Designing a nanobody against a bacterial NIPSNAP domain-containing protein

The target is a NIPSNAP domain-containing protein from bacteria.

Target sequence: MRQPAPFFLVRAAPRDAVREEFLRWVRTVHLRDVRRIPGIAAIRWGVTPGGTMLALYQFEDAETVRSALESPQAAYARGTWERWIPHLEEFQVELFAAVEVSPAELSSN

Starting nanobody, numbered sequentially along the chain: ELQLVESGGGLVQAGGSLTVSCAASGRTSDLPYTGWSRQAPGKERELVAGIIGLGITYYADSVKGRFTISRDNAKNTLYLQMNSLKPEDTAMYYCAATTSSIIRRFSVESFDYWGQGTQVTVSG

Structure prediction before any mutation:
């Protein structure tokens, strides 16, 4: 089984009063800034009906995770969260080790 | 067990500067959220500044631009640099932390561990 590189989870639930503005910022500013971070291979994200965003930032490989997170681009992206922090009901940021299960491994003999 | 000990408080004139420190011991490697709060006489404890995850910072409006939170992971020490101090900043300053990876509302209620506090008094 191949071990995929780690991914980074960001989950944020805005207060109702700022929901539309926050989600617009996510779509038009935040995710653009994340794409500029060296070592990010892919971004998957979505929004619940209640307005909670969840994003997964896939790294290219495990060896570049620290340099990516310490990059100027990552520092810039982190800084742009400060205006939103007081307006969030919930916030979560975590690094995950990922394990891929192939379609062949899901089949029994 | 996580223990937090503040130091560096004191008396300072209005317009002056002061740095308070918080030494963490015990479990220190997994602190997703750390911060400083304060309590003035007759008031409720309020969150002043916080560091979340990989270095996202938060400041209360009353201190933004004047206070700077920082963390030295090698020394397990959290700092609050306070500049342009006002008499209204007079309070007991408490270091705080949580081990929870999910932060609900950025308030004093998010924290599970507290120090005993260090007094900052701003005269004039």
């Amino acid at each position: 089984m191949r071990q995929p590189a780690p991914f980074f989870l960001v989950r944020a639930a805005p207060r109702d009063a700022v929901r539309e503005e926050f989600l617009r910022w996510v779509r038009t500013v935040h995710l653009r800034d994340v794409r500029r971070i060296p070592g990010i291979a892919a971004i998957r994200w979505g929004v619940t009906p209640g307005g909670t965003m969840l994003a997964l930032y896939q790294f290219e490989d495990a060896e570049t995770v620290r340099s990516a997170l310490e990059s100027p681009q990552a520092a810039y992206a982190r800084g742009t969260w400060e205006r939103w922090i007081p307006h969030l009901e919930e916030f979560q940021v975590e690094l995950f080790a990922a394990v891929e299960v192939s379609p062949a491994e899901l089949s029994s003999n | 067990e996580l223990q937090l000990v503040e130091s560096g408080g004191g008396l300072v004139q209005a317009g002056g500067s002061l740095t308070v420190s918080c030494a963490a011991s015990g479990r220190t490697s997994d602190l997703p959220y750390t911060g400083w709060s304060r309590q003035a006489p007759g008031k409720e404890r309020e969150l002043v500044a916080g560091i979340i995850g990989l270095g996202i910072t938060y400041y209360a409006d009353s201190v933004k631009g004047r206070f700077t939170i920082s963390r030295d992971n090698a020394k397990n020490t959290l700092y609050l640099q306070m500049n342009s101090l006002k008499p209204e900043d007079t309070a007991m300053y408490y270091c705080a932390a949580t081990t929870s990876s999910i932060i609900r509302r950025f308030s004093v209620e998010s924290f599970d561990y507290w120090g005993q506090g260090t007094q900052v008094t701003v005269s004039g």

All structures and outcomes here are computed predictions, plausible but not confirmed by measurement.

1. Y58T+R105L is a far poorer predicted binder than the starting design, our initial parent sequence. In the parent, binder Tyr58 in CDR2 rests on target Ile85 and Pro86, while binder Arg105 in CDR3 makes a salt bridge and a backbone hydrogen bond with target Glu89. Leucine would remove a possible repulsion from target Arg15, but also the salt bridge. The candidate has no reliable binding position, and neither substitution can be blamed alone.

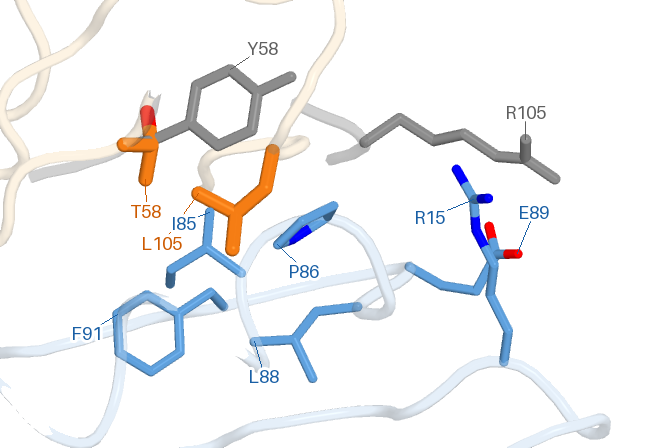
Y58T+R105L near target Arg15, Ile85, Pro86 and Glu89, with old side chains gray, new ones orange and target residues blue. Only one of the repeated predictions is pictured each time, with dashes for its possible hydrogen bonds; a bond that most other predictions lack is treated as absent in the text.

2. I102L comes out about level in the prediction, so the parent sequence stays. This CDR3 side chain trades packing against target Gln92 for packing against Glu90. Both isomers are hydrophobic and equal in size, so one contact plausibly offsets the other.

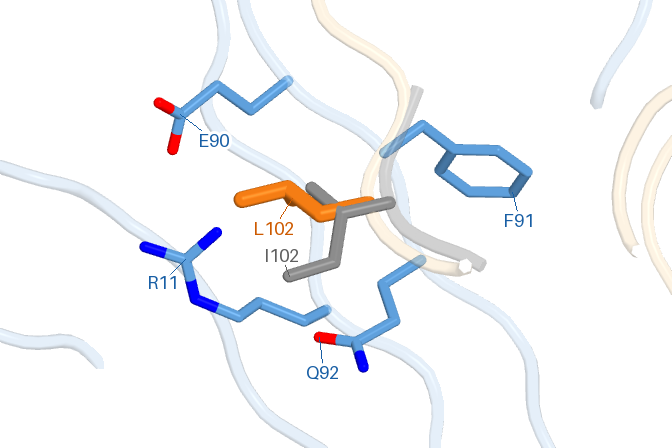
I102L beside target Arg11, Glu90, Phe91 and Gln92.

3. I52L+F106S falls far behind in the prediction. Binder Ile52 and Phe106 both cover target Ile85 and Phe91 in the parent, and Phe106 also reaches Leu88. The candidate cannot be placed with confidence. A small, polar serine may leave this hydrophobic patch exposed, though altered branching at position 52 could also matter.

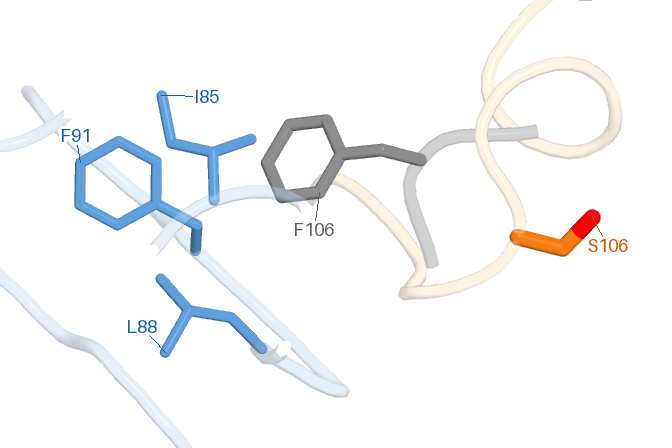
F106S with target Ile85, Leu88 and Phe91.

4. G55S+S101T gives a much poorer predicted binder. In the parent, binder Gly55 only grazes target Arg78, and binder Ser101 hydrogen-bonds to target Glu94. Threonine keeps a hydroxyl, yet no dependable complex emerges. Its extra methyl may crowd the site, or CDR2 may need glycine's backbone freedom.

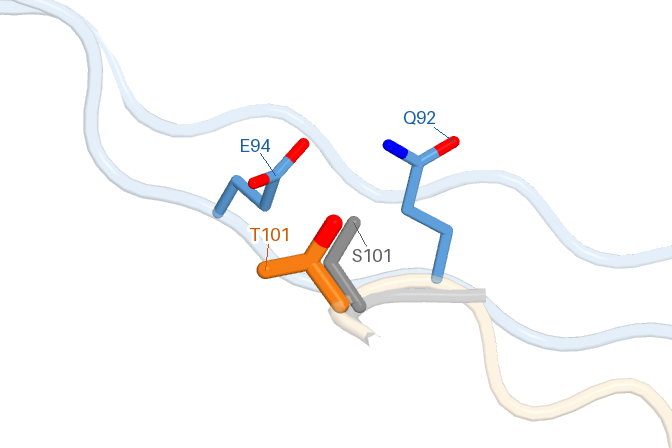
S101T next to target Gln92 and Glu94.

5. With I102Y, the candidate comes out behind in the prediction. Tyrosine keeps the contact with target Gln92 and adds packing and a hydrogen bond with Glu90, but binder Arg104 stops packing against that glutamate. The ring may compete with its neighbour, a reminder that a new hydrogen bond need not be a net gain.

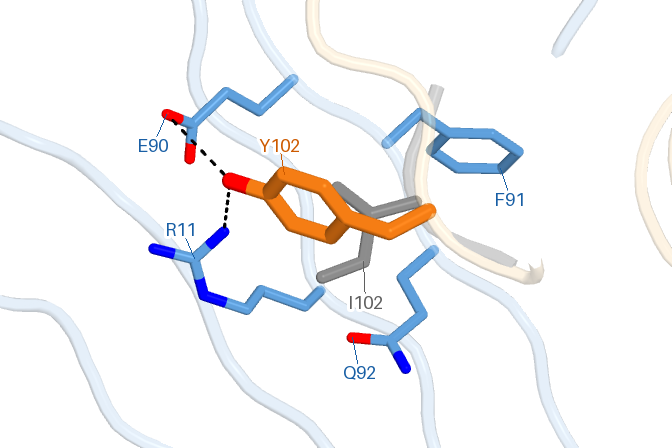
I102Y among target Arg11, Glu90, Phe91 and Gln92.

6. G55I+Y58D is a far poorer predicted binder. It puts a branched side chain in place of the binder's glycine near target Arg78, and a short acid in place of the ring on target Ile85 and Pro86. The new contacts are too uncertain to read, but loop strain and lost hydrophobic cover are both plausible.

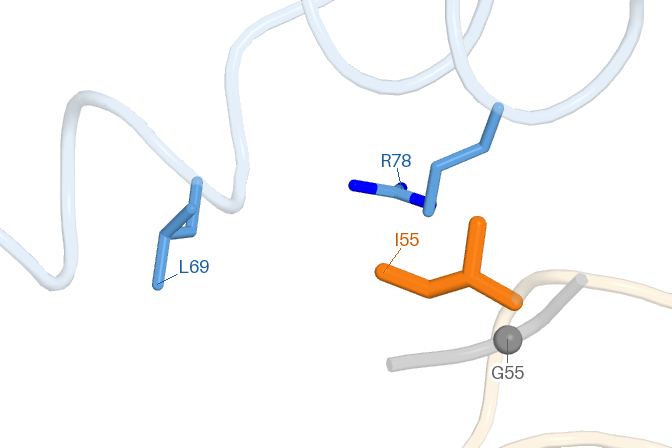
G55I near target Leu69 and Arg78.

7. I52M+I56L comes out behind in the prediction. Binder Met52 keeps target Phe91 and swaps Ile85 for Val93. Binder Ile56 lies against target Arg78, Trp81, Ile85 and Phe91, whereas Leu56 retains only Phe91. Binder Leu54 and Phe106 also lose target Leu69 and Leu88, respectively. Shape seems to matter here even when hydrophobic character is conserved.

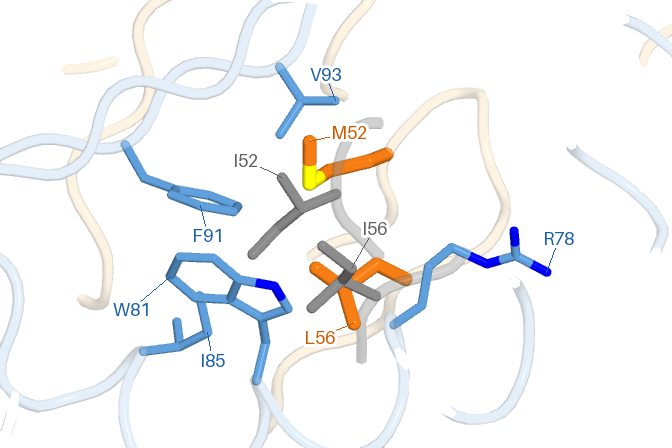
I52M+I56L with target Arg78, Trp81, Ile85, Phe91 and Val93.

8. The prediction puts L54Q+I103F far behind. In the parent, binder Leu54 touches target Phe8 and Leu69, and binder Ile103 pairs its backbone with that of target Phe91. No convincing arrangement is found for the candidate. Polar glutamine may suit its nonpolar neighbours badly, or the larger ring at 103 may disturb the backbone pairing.

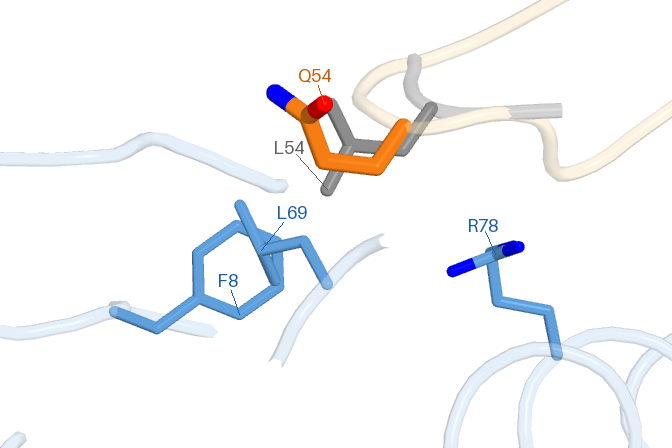
L54Q beside target Phe8, Leu69 and Arg78.

9. F106I leaves predicted binding essentially unchanged and is not kept. Isoleucine still meets target Ile85 but gives up Leu88 and Phe91. This suggests that a smaller hydrophobic side chain is enough at this CDR3 position.

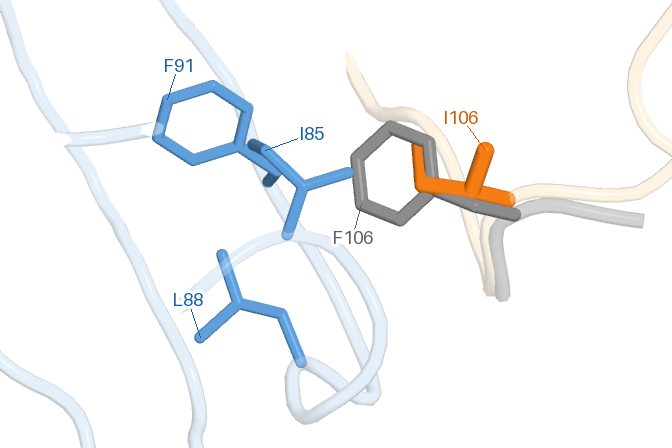
F106I near target Ile85, Leu88 and Phe91.

10. Y58E makes a much poorer predicted binder, and here the change at position 58 stands alone. With glutamate replacing the ring that covers target Ile85 and Pro86, the nanobody has no trustworthy placement. A carboxylate, which prefers water, is probably a poor partner for that nonpolar surface.

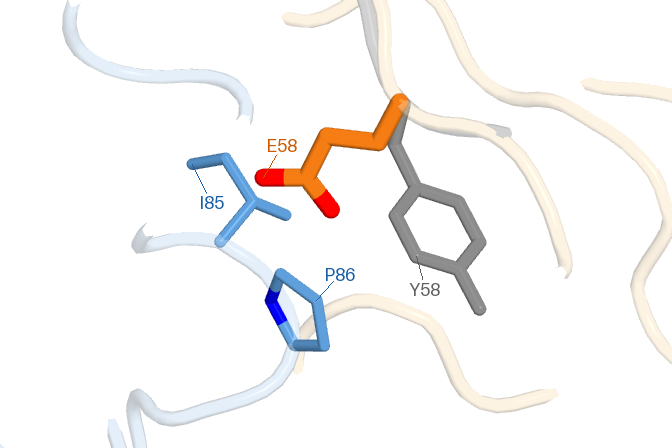
Y58E with target Ile85 and Pro86.

11. I102E lands far behind in the prediction. The parent's isoleucine packs against target Gln92, while the candidate's contacts cannot be established. Target Glu90 is within reach of this position, so repulsion between acids is a reasonable inference.

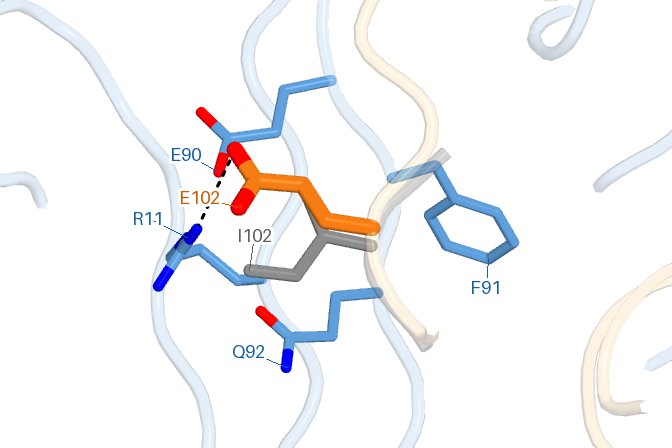
I102E near target Arg11, Glu90, Phe91 and Gln92.

12. T57L+Y58E is a far poorer predicted binder. Binder Thr57 only brushes target Glu82 in the parent, and leucine there does not restore a credible complex. Losing the ring on target Ile85 and Pro86 could explain the result, as in candidate 10, so little is learned about T57L.

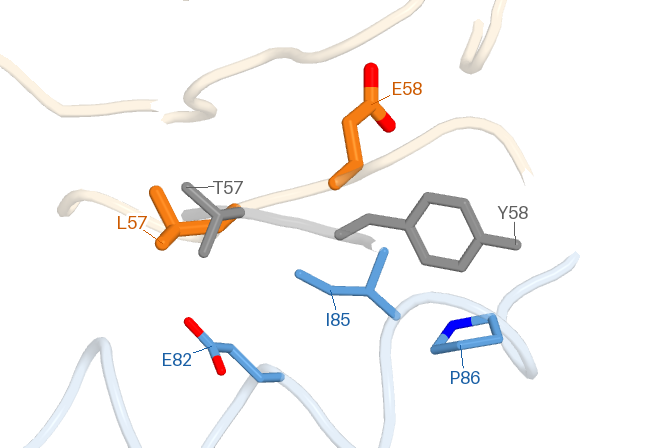
T57L+Y58E beside target Glu82, Ile85 and Pro86.

13. Y58F+I103T comes out behind in the prediction, leaving the starting design as the parent sequence. Binder Phe58 holds target Ile85 but not Pro86, and binder Thr103 keeps the backbone hydrogen bond to target Phe91. Binder Arg105 loses both its salt bridge to target Glu89 and its closeness to Arg15. Either substitution could carry the cost.

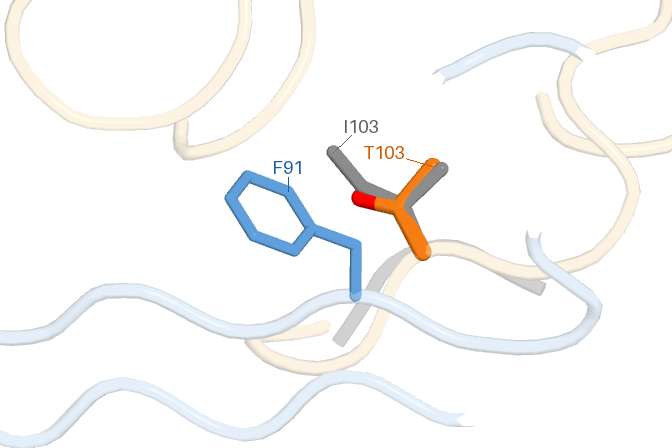
I103T next to target Phe91.

14. L54F+Y58F is a better predicted binder and becomes the parent sequence. Binder Phe54 keeps target Phe8, leaves Leu69 and reaches Glu94 and Leu95. Binder Phe58 again touches only target Ile85, and binder Arg105 changes as in candidate 13. Since both candidates share Y58F, the broader ring at 54 is the likelier source of the gain, although it is not tested alone.

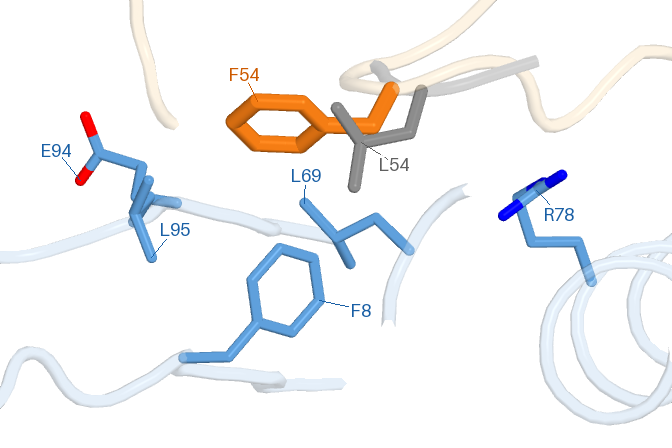
L54F among target Phe8, Leu69, Arg78, Glu94 and Leu95.

15. I52M+F58Y trails the new parent in the prediction and is dropped. Binder Met52 keeps target Phe91 but loses Ile85, the restored Tyr58 still meets only Ile85, and binder Phe54 gains target Leu69. Both candidates with Met52 lose its Ile85 contact and fall behind, which hints at a preference for isoleucine without proving it.

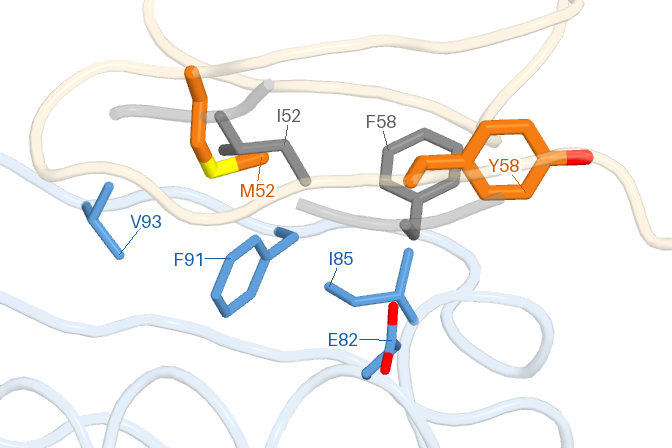
I52M+F58Y with target Glu82, Ile85, Phe91 and Val93.

16. I56F comes out ahead in the prediction and is carried forward. The ring preserves contact with target Arg78, Trp81, Ile85 and Phe91 and extends to Val93. Binder Arg105 regains its salt bridge to target Glu89, while binder Ser101 loses its packing against target Glu94. This substitution earns the credit alone, probably by filling more of the space between the target's helix and strand.

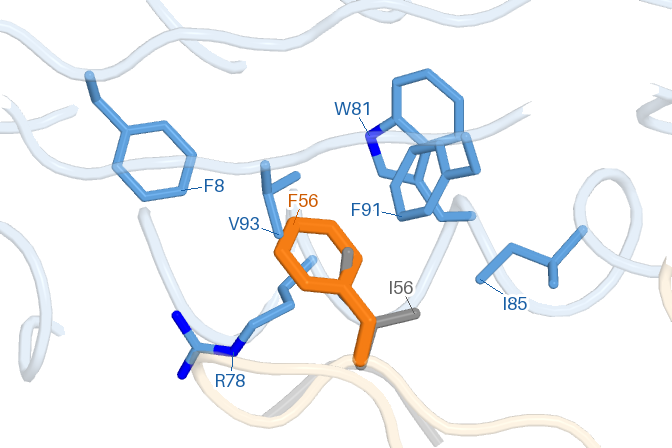
I56F among target Phe8, Arg78, Trp81, Ile85, Phe91 and Val93.

17. Y33I+I102L yields a better predicted binder, and both substitutions are kept. Binder Leu102 touches target Glu90 as well as Gln92, and binder Ser101 packs against target Glu94 again. Position 33 in CDR1 has no persistent target contact before or after. As I102L alone is neutral in the starting design, the gain may involve an indirect effect of Ile33 or the altered CDR2; the contacts do not settle this.

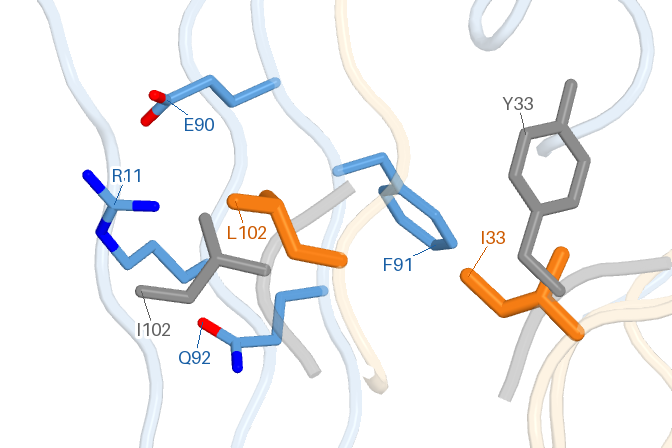
Y33I+I102L with target Arg11, Glu90, Phe91 and Gln92.

The best design overall is candidate 17, carrying Y33I+L54F+I56F+Y58F+I102L. It is a far better predicted binder than the start, and its interface is modelled with confidence.

Final sequence: ELQLVESGGGLVQAGGSLTVSCAASGRTSDLPITGWSRQAPGKERELVAGIIGFGFTFYADSVKGRFTISRDNAKNTLYLQMNSLKPEDTAMYYCAATTSSLIRRFSVESFDYWGQGTQVTVSG

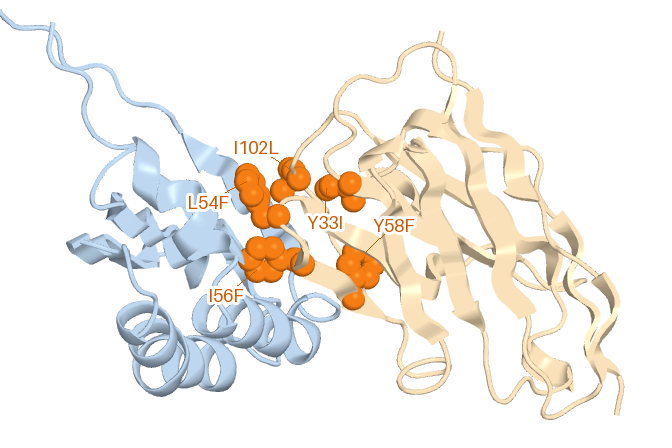
The whole final complex, with the target pale blue, the binder pale orange and side chains that differ from the start as orange spheres.

Against this target, the predictions favor a hydrophobic, largely aromatic CDR2. In the final model, binder Phe54 covers target Phe8, Leu69 and Val93 through Leu95, and binder Phe56 meets target Phe8, Arg78, Trp81, Phe91 and Val93. Binder Ile52 and an aromatic ring at 58 cover target Ile85, while binder Thr57 and Tyr59 engage target Glu82.

In CDR3, the predictions favor backbone pairing with the target's strand, from binder Ile103 to target Phe91 and from binder Arg105 to target Glu89. Side chains complement the strand's acids: binder Arg104 and Arg105 form salt bridges with target Glu90 and Glu89, and binder Ser101 hydrogen-bonds to target Gln92 and Glu94. Binder position 102 suits leucine or isoleucine, and 106 accepts phenylalanine or isoleucine.

The clearest things to avoid in the binder are an acid at 58 or 102 and tyrosine at 102. Replacing Gly55 or Ile52, or putting polar residues at 54 or 106, also looks unfavorable in the predictions, though that evidence comes only from paired substitutions.